Engineer: The target is an HNH endonuclease, possibly just one domain of it, and the binder is a nanobody, each numbered sequentially along its chain.

Target sequence: MAQRKGGFDWIRSNYGVPAKRGMRVIFDGRPGRIVSVDGQYLMLHLDGDPWDWRTRVHPTWRMEYLP

Starting nanobody: QVQLQESGGGLVQAGGSLTLSCAVSGLTFSIEFIGWFRQAPGKEREFVAAIRWSDGKTYYTDSVKGRFTISRDNAKNTVFLQMNSLKPEDTAVYYCAALRKYSPYTSIRPEDWDYWGQGTQVTVSS

Predicted starting complex, target first:
Amino acid sequence: MAQRKGGFDWIRSNYGVPAKRGMRVIFDGRPGRIVSVDGQYLMLHLDGDPWDWRTRVHPTWRMEYLP
Amino acid sequence: QVQLQESGGGLVQAGGSLTLSCAVSGLTFSIEFIGWFRQAPGKEREFVAAIRWSDGKTYYTDSVKGRFTISRDNAKNTVFLQMNSLKPEDTAVYYCAALRKYSPYTSIRPEDWDYWGQGTQVTVSS
């Protein structure tokens, strides 16, 4: 049974991470928040970046999900 | 395996305009973004603007929004930075840079960009 790639439900089930829209994270030591999904990737806004820039990251690569 | 060459720098009065060009050659299918960075004397290189190669979506640092426009000539692998309402604080060496596809992440930090031009000086007199 395959879920459609993309979307937060697929990301959570496929990678076992608690990712959701608006969630605070630390990526590679840089704090930010999850904005959206792009296929298998999360799109973040990291603190200090231009407000419309998105950093595309793999959900399991150097990611810390904050409570 | 991508080459970038800037042109169009010079001296301009405050309030004036200048257009920078970046000629892009080599394996252009491997590029995700072309961007402009700048470095003022004694300062770190900083992000100015970027354009996504595939669809032309643009991004700007806050200090240049409304004054600078990045664009691409689809027929000639050339990227432009139109700079209007120039201020003395825009004085810097401007670098064209490229970020390749399939990088582990996308970033505006200069150290994460793969290819760089030689730089072109922009001097804005008051």

Analyst: All structures and binding changes here are computed predictions rather than measurements.

Engineer: Judge the A50I variant: does binding to the target drop?

Analyst: Yes, it is predicted to drop. The nanobody's A50, in CDR2, only grazes the target's W53. With isoleucine there, no reliable complex emerges, so the new contacts are unknown. A larger, branched side chain may simply lack room. The starting design remains the template.

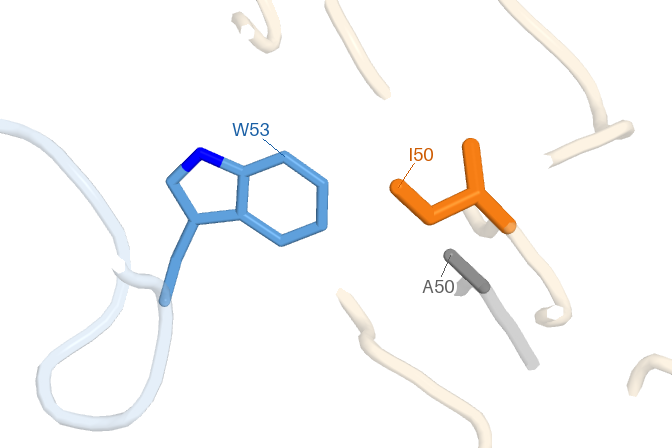
Close-up of A50I and target W53, with the old side chain gray, the new one orange and target residues blue. Throughout, dashed lines are the polar contacts of just the one model drawn; some don't hold up in repeat predictions, and the text doesn't count them.

Engineer: Suppose Y102Q is up for ordering. Does it bind better or worse than the template?

Analyst: Better; predicted binding improves. Y102, in CDR3, only brushes the target's R56, and the glutamine makes no consistent contact. Elsewhere, the nanobody's A50 now rests against target W53. Removing a bulky ring that contributes little may let the binder settle differently, though that is an inference. Y102Q joins the template.

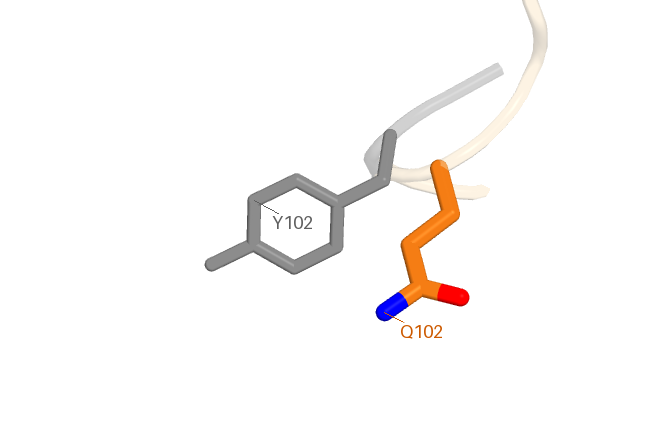
Close-up of Y102Q, with no target residue near enough to be drawn.

Engineer: What about R109H? Worth it?

Analyst: Probably not; binding is predicted to fall. R109, in CDR3, forms a salt bridge with the target's D28 while lying against the like-charged target R30. Histidine still touches R30 but loses the bridge. The nanobody's D112 picks up a salt bridge to R30, which apparently doesn't make up for leaving D28 unpaired. The template keeps R109.

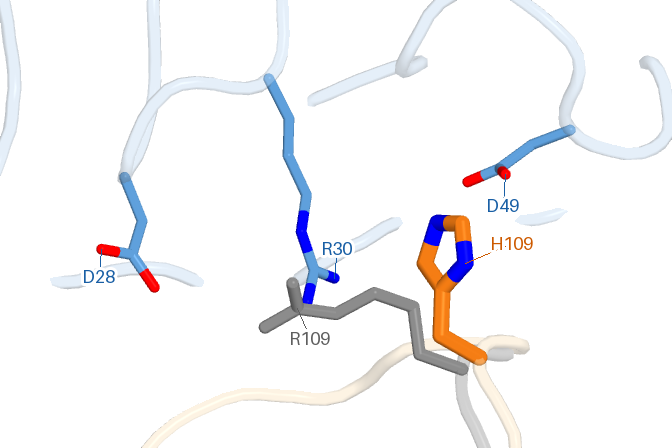
Close-up of R109H with target D28, R30 and D49.

Engineer: Tell me whether I108P gains or loses affinity.

Analyst: It loses a great deal of predicted affinity. I108, in CDR3, nestles against a target loop at D49, P50 and W53. The proline variant has no dependable docked structure. Proline has less reach, lacks an amide hydrogen and restricts the backbone, so it could spoil both the packing and the shape of CDR3. I108 stays.

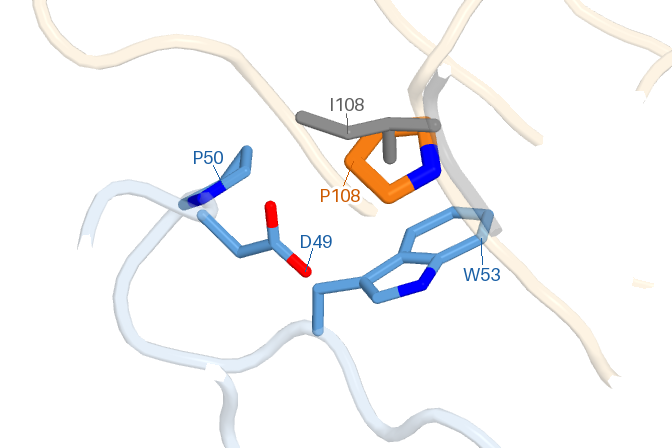
Close-up of I108P with target D49, P50 and W53.

Engineer: Does E32I reduce how well the binder holds on?

Analyst: Yes, the modelled hold is reduced. E32, in CDR1, makes a salt bridge with the target's R56. Isoleucine has no charge to offer the arginine and finds no lasting contact in exchange. That suggests the charge pair is useful, and the template keeps it.

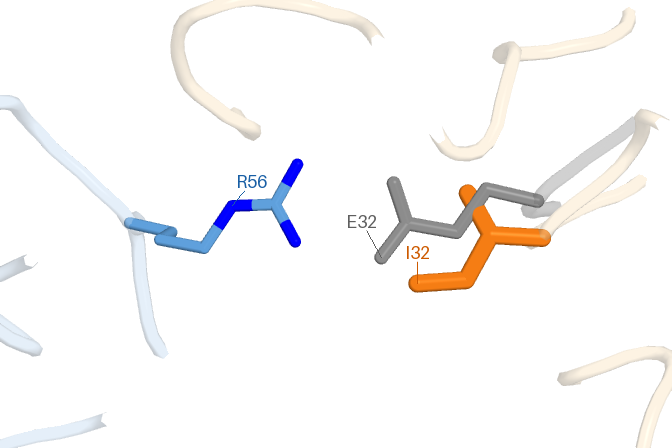
Close-up of E32I with target R56.

Engineer: Would Y105N be preferred over the template for engaging the target?

Analyst: Yes, it is predicted to bind better. Y105, in CDR3, lies against the target's F27, V57 and W61, and asparagine retains only the F27 contact. But other nanobody residues gain: the T106 backbone hydrogen-bonds to target W53, W113 meets that same tryptophan, and D112 pairs with target R30. The smaller side chain may give up local packing while letting the whole loop sit better. Y105N is carried forward.

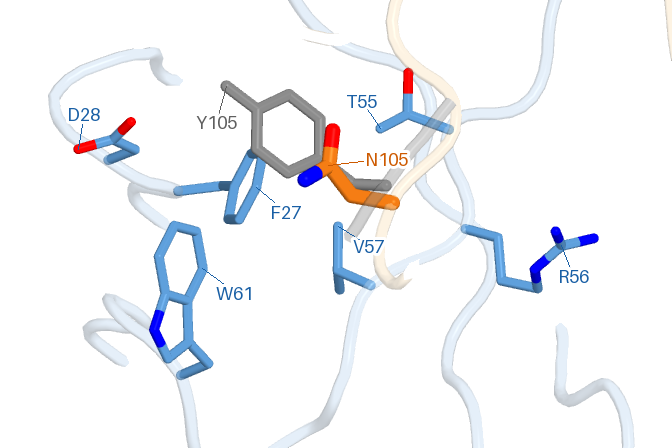
Close-up of Y105N with target F27, D28, T55, R56, V57 and W61.

Engineer: Judge S103W, N105Y and S107T together: does binding drop?

Analyst: Yes, it drops steeply in the prediction. All three sit in CDR3. In the template, the S103 backbone hydrogen-bonds to target R56, N105 touches target F27, and S107 hydrogen-bonds to target R30. The variant yields no trustworthy binding arrangement. Every edit adds bulk, and one undoes Y105N, so crowding is plausible, but the loss can't be assigned to any one of them. None is kept.

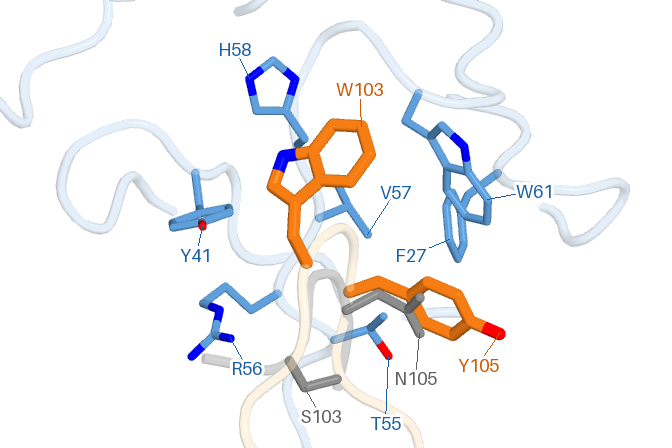
Close-up of N105Y and S103W with target F27, Y41, T55, R56, V57, H58 and W61.

Engineer: If the candidate to order is S103K, is it better or worse than the template?

Analyst: Better; binding is expected to improve. Lysine keeps serine's backbone hydrogen bond to target R56 and adds no contact of its own. Around it, the nanobody's L99 reaches target W53, P104 meets target Y41, and N105 bonds backbone to backbone with R56. Meanwhile the nanobody's A50 loses W53, K101 loses a backbone bond to R56, and D112 loses its bridge to target R30. The gain may come from this reseating of CDR3, although the contacts don't show why lysine encourages it. The template now includes S103K.

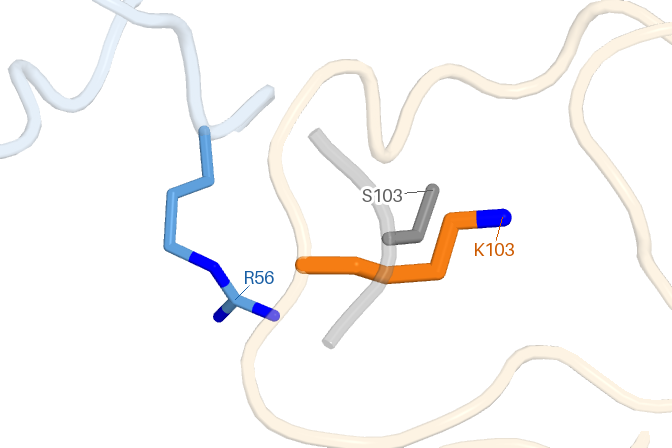
Close-up of S103K with target R56.

Engineer: Is S107H worth making?

Analyst: Probably not; binding is predicted to fall sharply. S107 hydrogen-bonds to the target's R30, and with histidine the complex can't be placed with confidence. Histidine can form hydrogen bonds too, but its ring may be too large for a spot that suits serine's small hydroxyl. S107 stays.

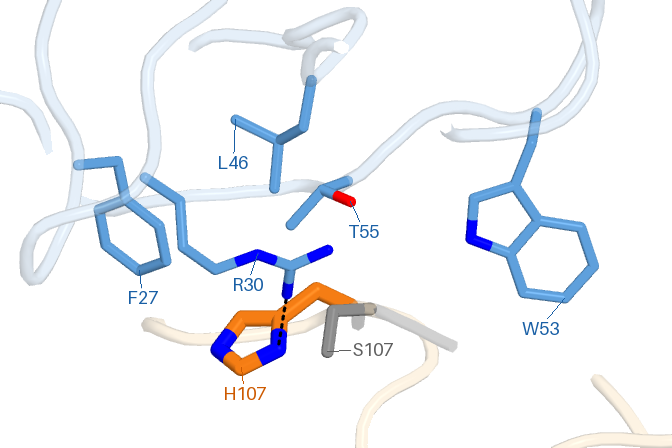
Close-up of S107H with target F27, R30, L46, W53 and T55.

Engineer: Does R100W gain or lose affinity for the target?

Analyst: It loses heavily, according to the prediction. R100, in CDR3, has only a glancing contact with target R56. Tryptophan makes no stable contact, and the neighbouring L99 comes off target W53. Those small changes don't explain so large a loss; perhaps the arginine supports the loop's own shape. The template is unchanged.

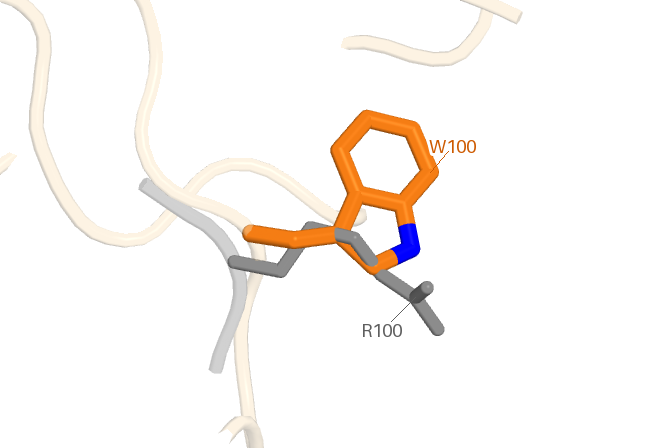
Close-up of R100W, with no target residue near enough to be drawn.

Engineer: Do F33L, K103Q and S107A together weaken the binder's hold?

Analyst: Yes, the predicted hold is much weaker. In the template, F33 in CDR1 presses against target W53, the K103 backbone bonds to target R56, and S107 bonds to target R30. The variant has no credible bound structure. Leucine removes an aromatic ring, glutamine removes a charge and alanine removes a hydroxyl, and their effects can't be separated. All three edits are dropped.

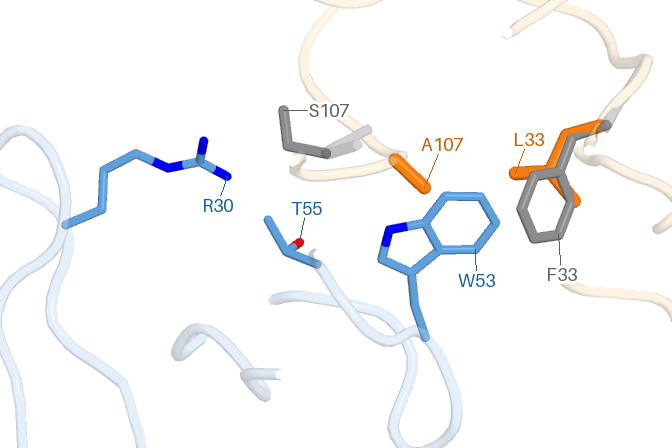
Close-up of S107A and F33L, with the variant laid onto the earlier design's pose and target R30, W53 and T55 drawn.

Engineer: Would K101E be preferred over the template?

Analyst: No; neither is predicted to bind better. Lysine and glutamate at this CDR3 position both just skim the target's R56. An opposite charge nearby might seem attractive, but no salt bridge forms. The nanobody's L99 also loses target W53 with no evident cost, so that contact alone is a poor explanation for other outcomes. The template keeps K101.

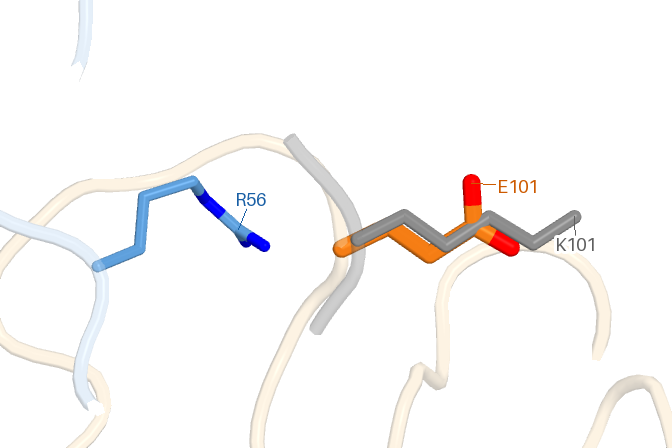
Close-up of K101E with target R56.

Engineer: Judge W113F: does binding to the target drop?

Analyst: Yes, computed binding drops. W113, late in CDR3, leans on the target's W53. Phenylalanine doesn't maintain that contact, and the nanobody's L99 loses W53 as well. The smaller ring probably falls short of the target or supports the loop less well. W113 stays.

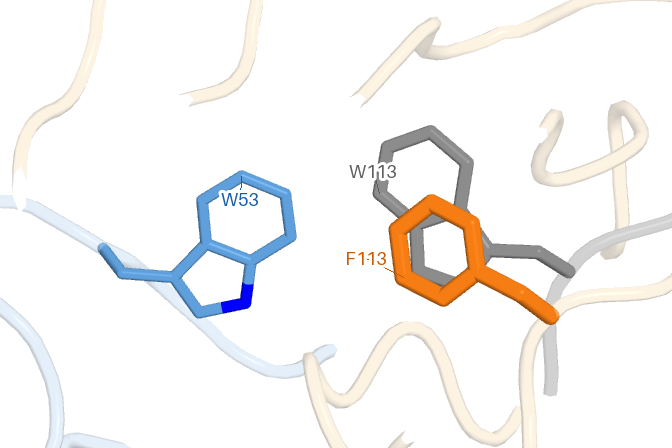
Close-up of W113F with target W53.

Engineer: Weighing an order for T106Y, does it bind better or worse than the template?

Analyst: Much worse; predicted binding falls a long way. T106, in CDR3, makes backbone hydrogen bonds with target W53 and R56, lies against R56, and also bonds to the R56 backbone through its hydroxyl. Tyrosine touches both residues, but of those bonds it keeps only the backbone pairing with R56.

Nearby, the nanobody's N105 trades its R56 backbone bond for a bond to the backbone of target H58, and S107 meets target T55. The nanobody's K57 and L99 lose target D52 and W53, respectively. Threonine's short reach seems suited to this hydrogen-bond network, which a large ring disrupts. T106 is retained.

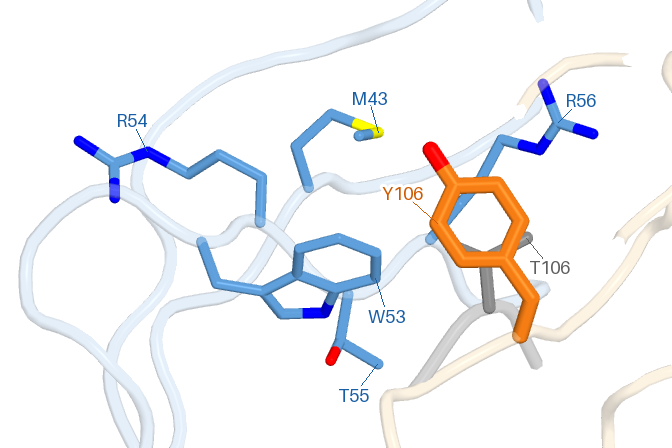
Close-up of T106Y with target M43, W53, R54, T55 and R56.

Engineer: And K103D, is that worth it?

Analyst: Probably not; a large fall in binding is predicted. The K103 backbone bond to target R56 disappears, aspartate makes no persistent contact, and the nanobody's L99 leaves target W53. Simple charge attraction would favor aspartate near an arginine, so it doesn't explain this. Serine and lysine both keep the bond, which suggests aspartate disturbs the local backbone. K103 stays.

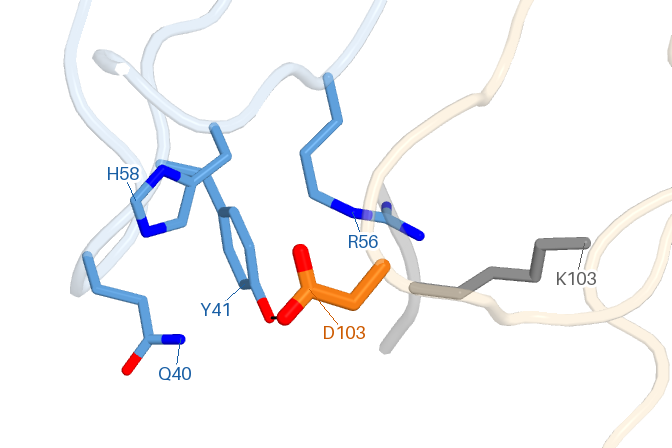
Close-up of K103D with target Q40, Y41, R56 and H58.

Engineer: Tell me whether I108L, R109H and E111K together gain or lose affinity.

Analyst: They gain predicted affinity. All are in CDR3. Leucine covers target D49, P50 and W53, as isoleucine does. H109 gives up the salt bridge to target D28 and only grazes target R30. Where E111 has no regular contact, K111 takes over the D28 bridge, despite nearby positive charges on target R30 and R62. The nanobody's D112 regains its bridge to R30, while framework F47 loses target P50.

R109H alone scores as a loss on an earlier template, so it may be acceptable here because D28 has a new partner. No single edit can take the credit, and all three enter the template.

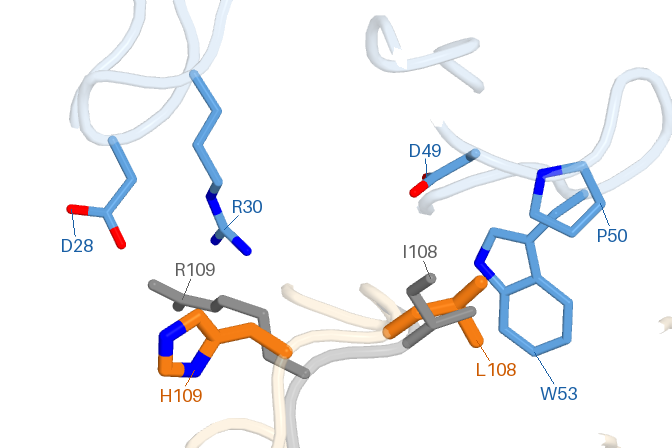
Close-up of I108L and R109H with target D28, R30, D49, P50 and W53.

Engineer: Does H109Q reduce the hold on the target?

Analyst: No, the modelled hold is essentially unaffected. Glutamine lies more fully against target R30 than histidine does, without a clear benefit. With the nanobody's K111 pairing with target D28, position 109 seems to accept either polar residue. The template keeps H109.

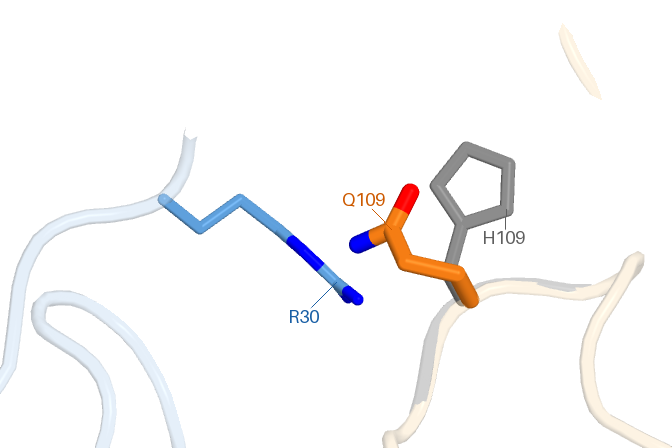
Close-up of H109Q with target R30.

Engineer: Which design comes out best overall?

Analyst: The one carrying Y102Q, S103K, Y105N, I108L, R109H and E111K. It is predicted to bind far better than the start, with a confidently modelled interface.

Its sequence: QVQLQESGGGLVQAGGSLTLSCAVSGLTFSIEFIGWFRQAPGKEREFVAAIRWSDGKTYYTDSVKGRFTISRDNAKNTVFLQMNSLKPEDTAVYYCAALRKQKPNTSLHPKDWDYWGQGTQVTVSS

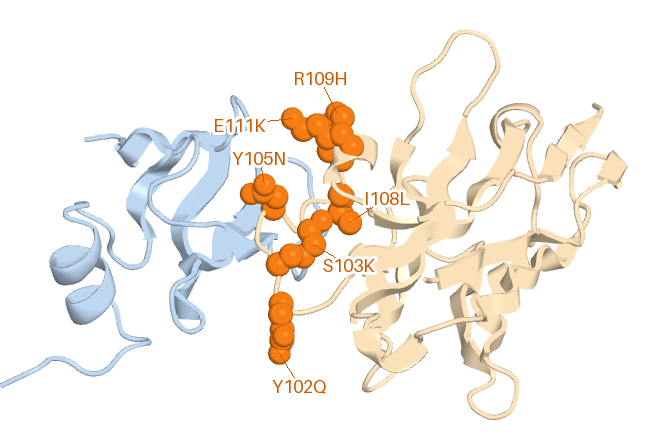
The whole final complex, with the target pale blue, the binder pale orange and side chains that differ from the start as orange spheres.

Engineer: What does this target want from a binder?

Analyst: The predictions favor a CDR3 that follows the backbone around target R56, bonding through K103, N105 and T106, while E32 supplies an opposite charge. They favor threonine at 106, serine at 107 for target R30, and glutamine and asparagine over tyrosine at 102 and 105.

Target W53 draws hydrophobic and aromatic side chains: the nanobody's F33, Y59, L99 and leucine or isoleucine at 108. Tryptophan is favored over phenylalanine at 113, though that contact is absent from the final interface. Target D28 appears to want a positive partner, from 109 or 111, while the nanobody's D112 pairs with target R30 and K57 with target D52.

The predictions disfavor isoleucine at binder positions 32 and 50, large rings at 100, 106 and 107, proline at 108 and aspartate at 103. Here, extra bulk seems less useful than side chains that let the loop keep its hydrogen bonds.